# Designing a nanobody against an ArsR/SmtB family transcription factor

The target is an ArsR/SmtB family transcription factor from Pseudomonadota, and the sequence used here may be just one domain of it.

Target sequence: MNQKEAVSKFDALASELRLDIVKLLVQFGDDGLVAGEISLQLAIPPTNLSFHLKTLTHAGLVYVEQEGRFSALSC

The site is a mostly helical surface that mixes hydrophobic side chains with polar and charged ones. The binder, a nanobody (VHH), meets it with the loops CDR1, CDR2 and CDR3.

Starting nanobody: QVQLQESGGGLVQAGGSLRLTCALSERAASLPFHGWFRQPPGKEREFVASLIWVVDKAHYTDSVKGRFTISRDNAENTLYLQMNSLKTEDTAVYYCAAVWRGKGFGAEYWDYWGQGTQVTVSS

Here is the predicted structure of the unmutated complex.
Amino acid sequence: MNQKEAVSKFDALASELRLDIVKLLVQFGDDGLVAGEISLQLAIPPTNLSFHLKTLTHAGLVYVEQEGRFSALSC
Amino acid sequence: QVQLQESGGGLVQAGGSLRLTCALSERAASLPFHGWFRQPPGKEREFVASLIWVVDKAHYTDSVKGRFTISRDNAENTLYLQMNSLKTEDTAVYYCAAVWRGKGFGAEYWDYWGQGTQVTVSS
Repeated sequence: MNQKEAVSKFDALASELRLDIVKLLVQFGDDGLVAGEISLQLAIPPTNLSFHLKTLTHAGLVYVEQEGRFSALSC
Repeated sequence: QVQLQESGGGLVQAGGSLRLTCALSERAASLPFHGWFRQPPGKEREFVASLIWVVDKAHYTDSVKGRFTISRDNAENTLYLQMNSLKTEDTAVYYCAAVWRGKGFGAEYWDYWGQGTQVTVSS
């Protein structure tokens, strides 16, 4: 992991909300959660959540599988 | 085995406080979502509070917000419901519950239940 990638991951985690998303996803491992489950349990409006999930995915902290399940990547 | 057991119920005057305790087996404590429900006399079981313990995020039904607090002691595998400023309408059998996936707050979304503890609030 180069320095630019590391800074991107720290920037993505500099949010209490994005940190909570990652902590929750870690609990479920590769089984993951769909966006609706995350939105419900963390009380995040769906449009806001979509943006946060894209930020986490772009930083390589979260990935999405078929059927829209989101999972945390361990590093 | 997933096992939950409530304690701490009793008779209390309106305006008073009670703390309910739910002992969690090791397997119950490993589940991500825990909650409290209540069944008032002649009514169906209704949601009171839930906790996602890994992120310390709680949800409450509107009628108990600001009066009840859900919490968990991870070292003792114990779930709590602190009930303050009790009202007669809080009279119910209280249940703790646990589930693997938090698909909703209604009782139909929860898989594991305690046997219940009676709370009676007198005027």

Residues are numbered sequentially along each chain, not by an antibody scheme. At the start, CDR1 lies against target Gln27, Phe28 and Gln41, while CDR2 reaches Asp20, Lys23, Gln41 and Leu42, and CDR3 covers Phe28, Gly32, Glu37, Leu40 and Gln41. All structures and outcomes here come from computation, not from laboratory measurement.

Each trial makes one or more replacements in the reference, meaning the best nanobody so far, and is compared with it.

## 1. R101P

In CDR3, Arg101 hydrogen-bonds to the backbone of target Gly32 and forms a salt bridge with target Glu37. What happens when proline takes its place?

The variant scores far below the reference and cannot be placed reliably on the target. Proline has neither a charge nor a hydrogen-bond donor, and it restricts the backbone, so it probably removes both interactions and may distort the loop.

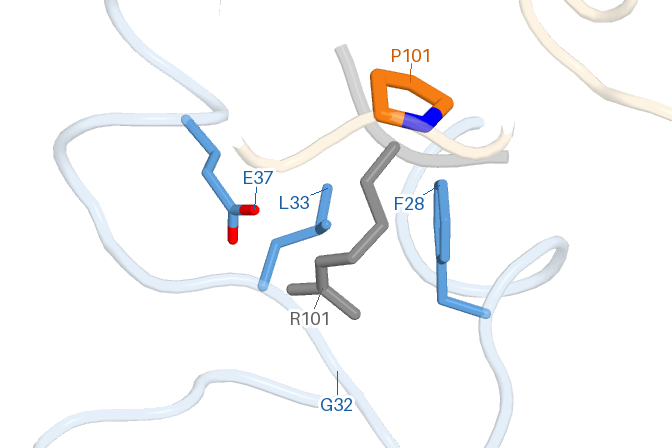
R101P laid onto the reference pose, with the old side chain in gray, the new one in orange, and target Phe28, Gly32, Leu33 and Glu37 in blue. These views use one predicted model apiece and draw its polar contacts as dashes; some don't hold up in repeat predictions, and the text doesn't count them.

## 2. H59N

His59 in CDR2 hydrogen-bonds to the backbone of target Gln41. How does asparagine, another polar residue, fare there?

H59N is predicted to weaken binding greatly, and no dependable pose emerges. Asparagine can donate a hydrogen bond, but it is shorter than histidine and may not reach the target's backbone.

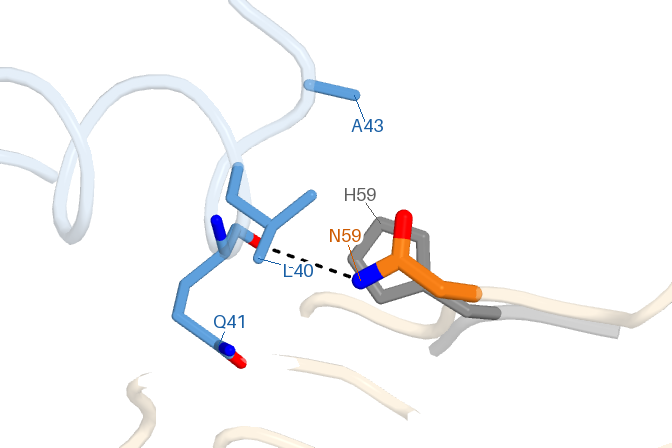
H59N beside target Leu40, Gln41 and Ala43.

## 3. P32D/R101K/G104A

Binder Pro32 rests on target Gln27 and Phe28, Arg101 engages target Gly32 and Glu37, and Gly104 grazes target Leu40. What follows from changing them to aspartate, lysine and alanine together?

The combination underperforms badly in silico, leaving the arrangement of the complex uncertain. Lysine keeps arginine's charge but not its hydrogen-bonding geometry, aspartate brings a charge to a largely nonpolar contact, and alanine limits backbone freedom. Any of these could contribute.

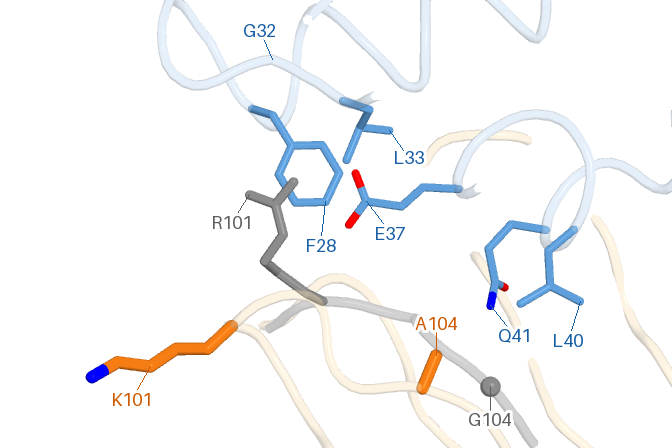
R101K and G104A laid onto the reference pose, with target Phe28, Gly32, Leu33, Glu37, Leu40 and Gln41.

## 4. G104S

Gly104 in CDR3 only brushes target Leu40. Does giving it serine's small side chain matter?

G104S scores below the reference, with no well-defined pose. So faint a contact explains little, though this version of the loop may rely on backbone angles that glycine adopts more easily.

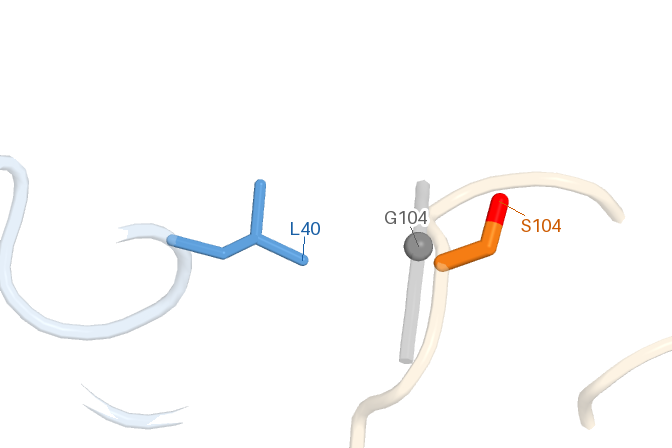
G104S next to target Leu40.

## 5. W53N

Trp53 in CDR2 makes marginal contact with target Gln27. What is the effect of a much smaller, polar asparagine?

W53N is predicted to strengthen binding and becomes the reference. Asn53 is just as peripheral, but binder Phe33 now reaches target Leu24 and binder Val54 meets target Lys23. Removing the bulky ring may let these neighbors settle closer.

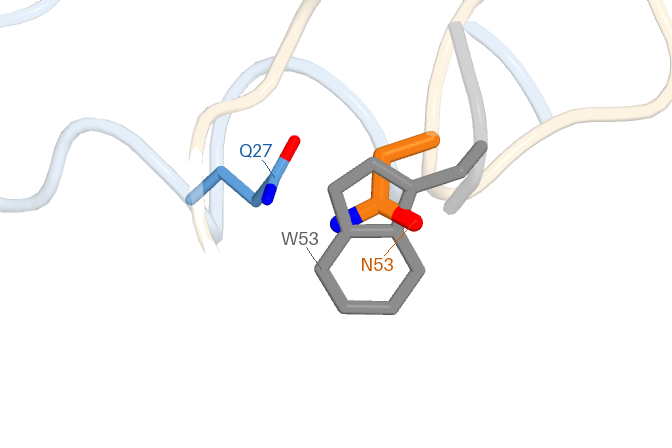
W53N next to target Gln27.

## 6. W100L/R101N/G102N

In CDR3, Trp100 lies against target Phe28, and the Gly102 backbone hydrogen-bonds to target Gln41. Between them, Arg101 holds target Gly32 and Glu37 while sitting near the like charge of target Arg69. How does this stretch perform as leucine followed by two asparagines?

It falls far below the reference, and its placement is unresolved. Any relief of charge repulsion is presumably outweighed by losing the aromatic ring, arginine's reach or glycine's flexibility, but the trial cannot separate them.

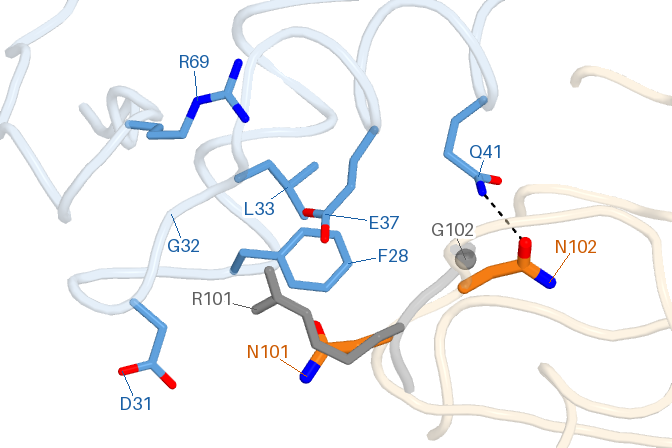
R101N and G102N among target Phe28, Asp31, Gly32, Leu33, Glu37, Gln41 and Arg69.

## 7. G104S

With Asn53 in the reference, binder Gly104 still grazes target Leu40. What does serine do in this background?

The predicted binding is much weaker, and the model finds no convincing pose. As in trial 4, an effect on loop shape is a likelier cause than the small contact itself.

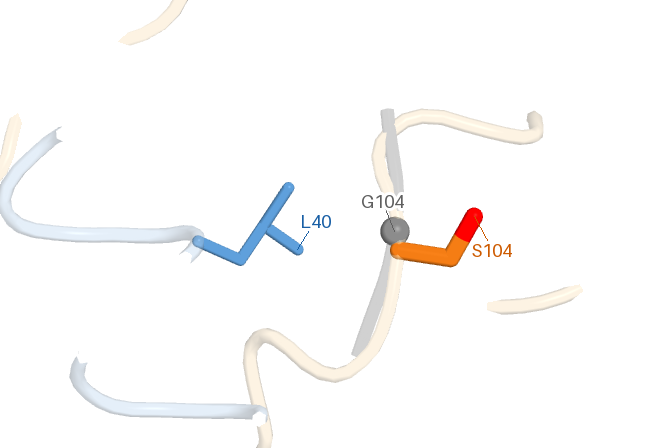
G104S with target Leu40.

## 8. F105L

Phe105 in CDR3 presses against target Leu40. What if leucine supplies the hydrophobic surface instead?

F105L underperforms by a wide margin in silico and yields no trustworthy complex. Hydrophobicity alone seems insufficient here. The broad, flat ring may cover target Leu40 better or help support CDR3.

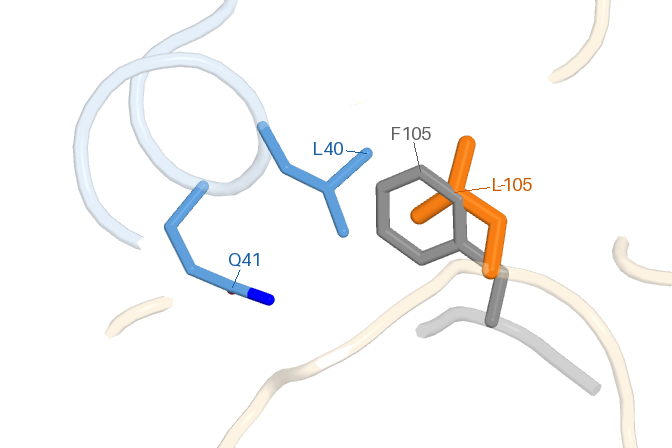
F105L beside target Leu40 and Gln41.

## 9. W100Y

Binder Trp100 sets its indole ring against target Phe28. How does tyrosine compare?

W100Y scores far above the reference and is carried forward alongside W53N. Tyr100 keeps the contact with target Phe28 and adds a hydrogen bond to target Asp31, although binder Val55 loses touch with target Lys23. Tyrosine probably suits this spot because it offers a ring to the aromatic neighbor and a hydroxyl to the acidic one.

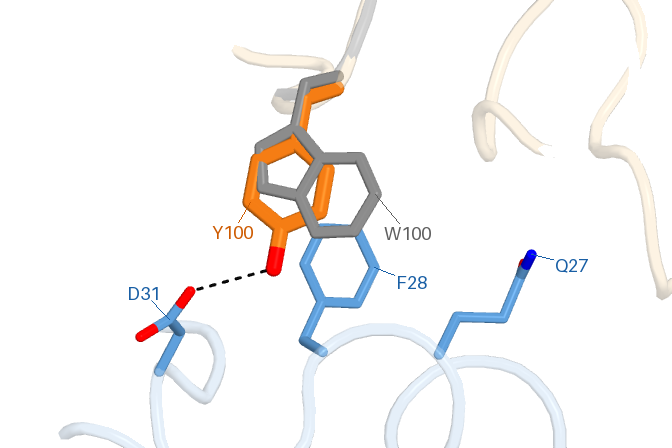
W100Y with target Gln27, Phe28 and Asp31.

## 10. K103R

Lys103 in CDR3 skims target Glu37 and Leu40. Does arginine, with the same charge, make a difference?

The variant scores level with the reference and is not kept. Arg103 does lie against target Glu37 and form a salt bridge with it. The cost of ordering a flexible side chain and stripping water from the charges may cancel that gain.

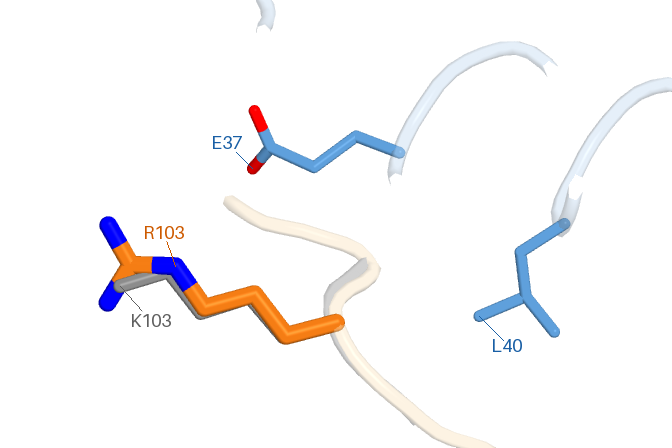
K103R beside target Glu37 and Leu40.

## 11. G104S

The reference now carries Tyr100, and its Gly104 remains at the fringe of target Leu40. How does serine fare here?

Predicted binding is essentially unchanged, so glycine stays. Ser104 touches target Leu40 just as lightly. Perhaps Tyr100 anchors CDR3 well enough to absorb a replacement that was costly before, a reminder that a result belongs to the background in which it is obtained.

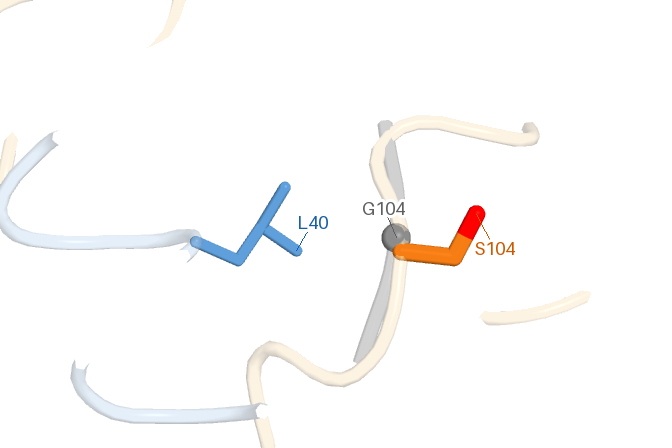
G104S and the nearby target Leu40.

## 12. Y100R

Binder Tyr100 contacts target Phe28 and hydrogen-bonds to target Asp31. What comes of offering that aspartate a positively charged arginine?

Y100R underperforms the reference in silico. Arg100 still lies on target Phe28 and forms a salt bridge with Asp31, and binder Val55 regains target Lys23, so the contacts alone do not explain the drop. A rigid aromatic ring may simply fit the phenylalanine better than a flexible chain does.

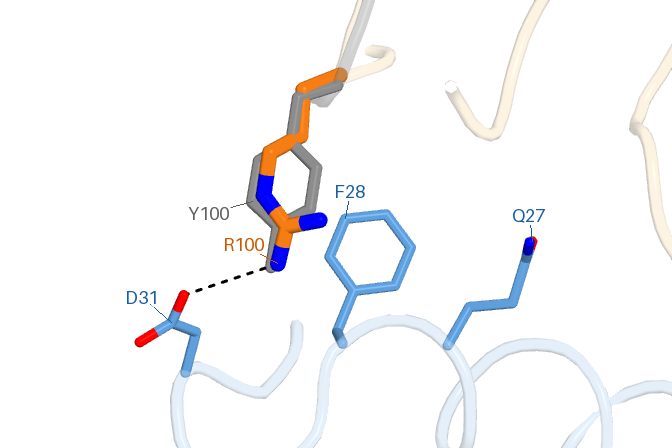
Y100R with target Gln27, Phe28 and Asp31.

## 13. P32I

Pro32 in CDR1 sits against target Gln27 and Phe28. What does the larger, hydrophobic isoleucine do there?

P32I is predicted to weaken binding. Ile32 keeps the same partners, but contacts disappear elsewhere: binder Phe33 leaves target Leu24, Val54 leaves target Lys23, and Tyr100 loses its hydrogen bond to target Asp31. Proline may hold CDR1 in a shape that seats the rest of the interface.

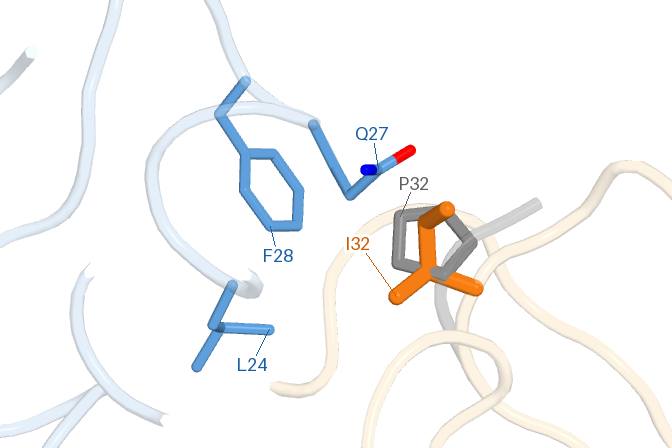
P32I beside target Leu24, Gln27 and Phe28.

## 14. V55M

Val55 in CDR2 currently rests on target Asp20. How does the design respond to a longer methionine?

It scores far below the reference. Yet Met55 touches more of the target, spanning Asp20, Lys23, Leu24 and Leu42. The contacts do not account for the loss, though a long, flexible side chain may fit less comfortably than compact valine.

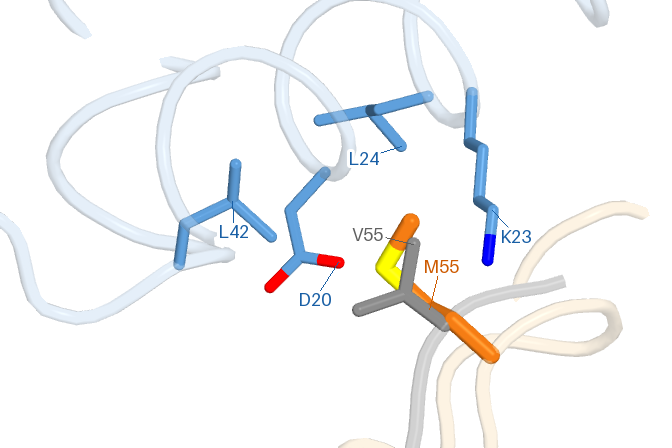
V55M among target Asp20, Lys23, Leu24 and Leu42.

## 15. N53T

Binder Asn53 makes only glancing contact with target Gln27. What changes with threonine?

N53T performs about as well as the reference in silico and is not adopted. Thr53 has no persistent partner on the target. Binder Val55 regains target Lys23 while binder Pro32 loses target Gln27, shifts that may offset each other.

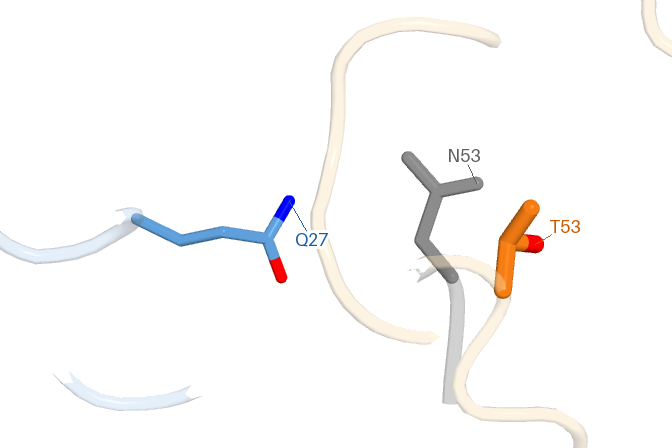
N53T next to target Gln27.

## 16. F33Y/N53W/K103R

Phe33 in CDR1 lies against target Leu24, Phe28 and Gln41. Binder Asn53 brushes target Gln27, and Lys103 skims target Glu37 and Leu40. What results from tyrosine at 33, a return to tryptophan at 53 and arginine at 103?

Together they outperform the reference in silico, and all three are carried forward. Tyr33 keeps the old partners and adds packing and a hydrogen bond with target Glu37, while Trp53 and Arg103 stay peripheral.

The surrounding contacts rearrange. Target Glu37 gains a hydrogen bond from the binder's Gly102 backbone and loses its salt bridge with Arg101. Binder Val55 takes over from Val54 against target Lys23, and binder Pro32 loses target Gln27. The new hydroxyl is a plausible source of the gain, but no trial isolates F33Y, so the credit belongs to the combination.

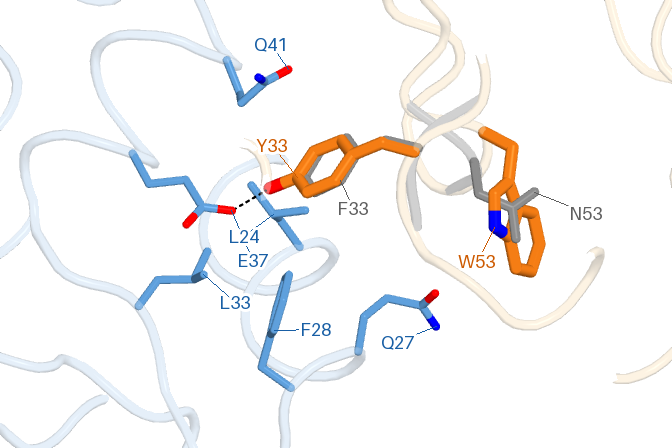
F33Y and N53W with target Leu24, Gln27, Phe28, Leu33, Glu37 and Gln41.

## 17. F105Y

Binder Phe105 still covers target Leu40. What does adding a hydroxyl to this ring do?

F105Y scores below the reference. Tyr105 keeps the contact but gains no hydrogen bond to the target, so its hydroxyl may be a polar burden in a nonpolar spot. With trial 8, this suggests a preference for a plain aromatic ring.

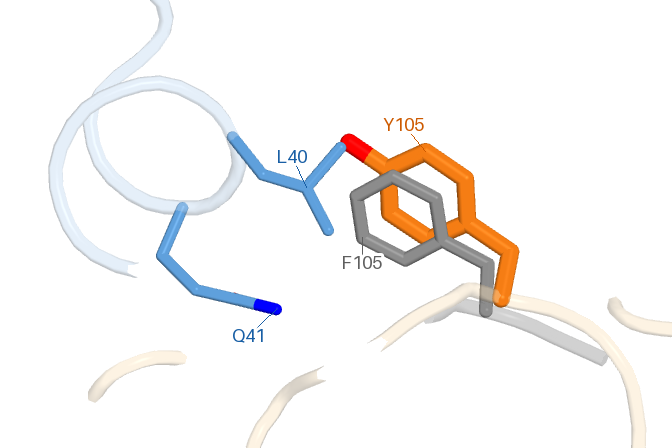
F105Y beside target Leu40 and Gln41.

## 18. R101M

Binder Arg101 now hydrogen-bonds to the backbone of target Gly32 without the salt bridge. How does methionine, long but uncharged, perform in its place?

R101M is predicted to weaken binding sharply, and the nanobody has no reliable placement. Methionine's side chain cannot donate a hydrogen bond, which suggests that arginine's polar tip matters even when it is not paired with target Glu37.

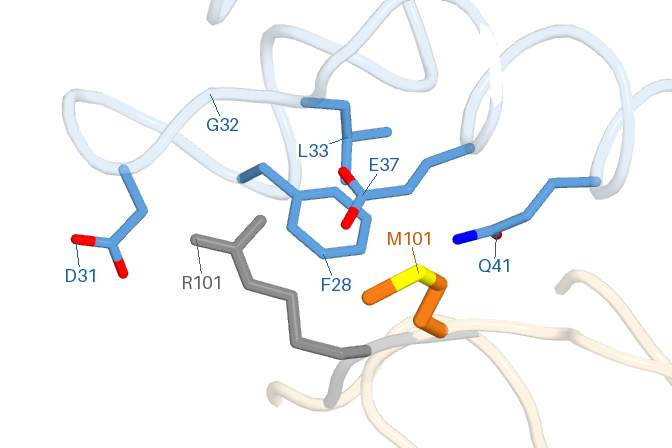
R101M among target Phe28, Asp31, Gly32, Leu33, Glu37 and Gln41.

## The final design and what the target wants

The best design is the one from trial 16. It scores far above the start, and its interface is predicted with confidence. Its net replacements are F33Y/W100Y/K103R, since position 53 has returned to tryptophan.

Final nanobody: QVQLQESGGGLVQAGGSLRLTCALSERAASLPYHGWFRQPPGKEREFVASLIWVVDKAHYTDSVKGRFTISRDNAENTLYLQMNSLKTEDTAVYYCAAVYRGRGFGAEYWDYWGQGTQVTVSS

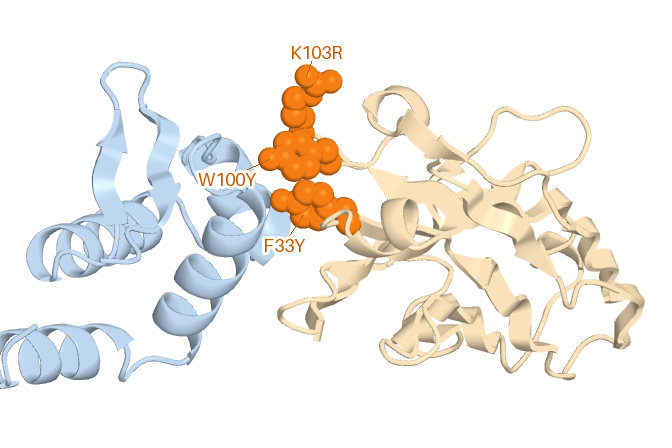
The final complex, with the target in pale blue, the nanobody in pale orange and the side chains that differ from the start as orange spheres.

The predictions favor aromatic rings around target Phe28, with hydroxyls where an acidic partner is in reach. Binder Tyr100 pairs with target Asp31 and gives the clearest single gain, while Tyr33 pairs with target Glu37 but is tested only in combination. Against target Leu40, position 105 does better with phenylalanine than with leucine or tyrosine.

They also favor keeping the hydrogen bonds to the target's backbone, from Arg101 to Gly32 and from His59 to Gln41. The backbone of binder Gly102 bonds to target Glu37 and Gln41. Binder Pro32 on target Phe28 and compact Val55 on target Asp20 and Lys23 both do better than the larger residues tried. Ile52, Val54 and Lys57 complete the modelled interface against target Gln41, Gln27 and Leu42, respectively, but are never varied.

Binder positions 53 and 103 appear more tolerant, and glycine is the safer choice at 104, where serine is neutral only once Tyr100 is present. The predictions argue against replacing Arg101, shortening His59, giving up the ring at 100 or 105, and assuming that an extra contact or salt bridge makes a better design.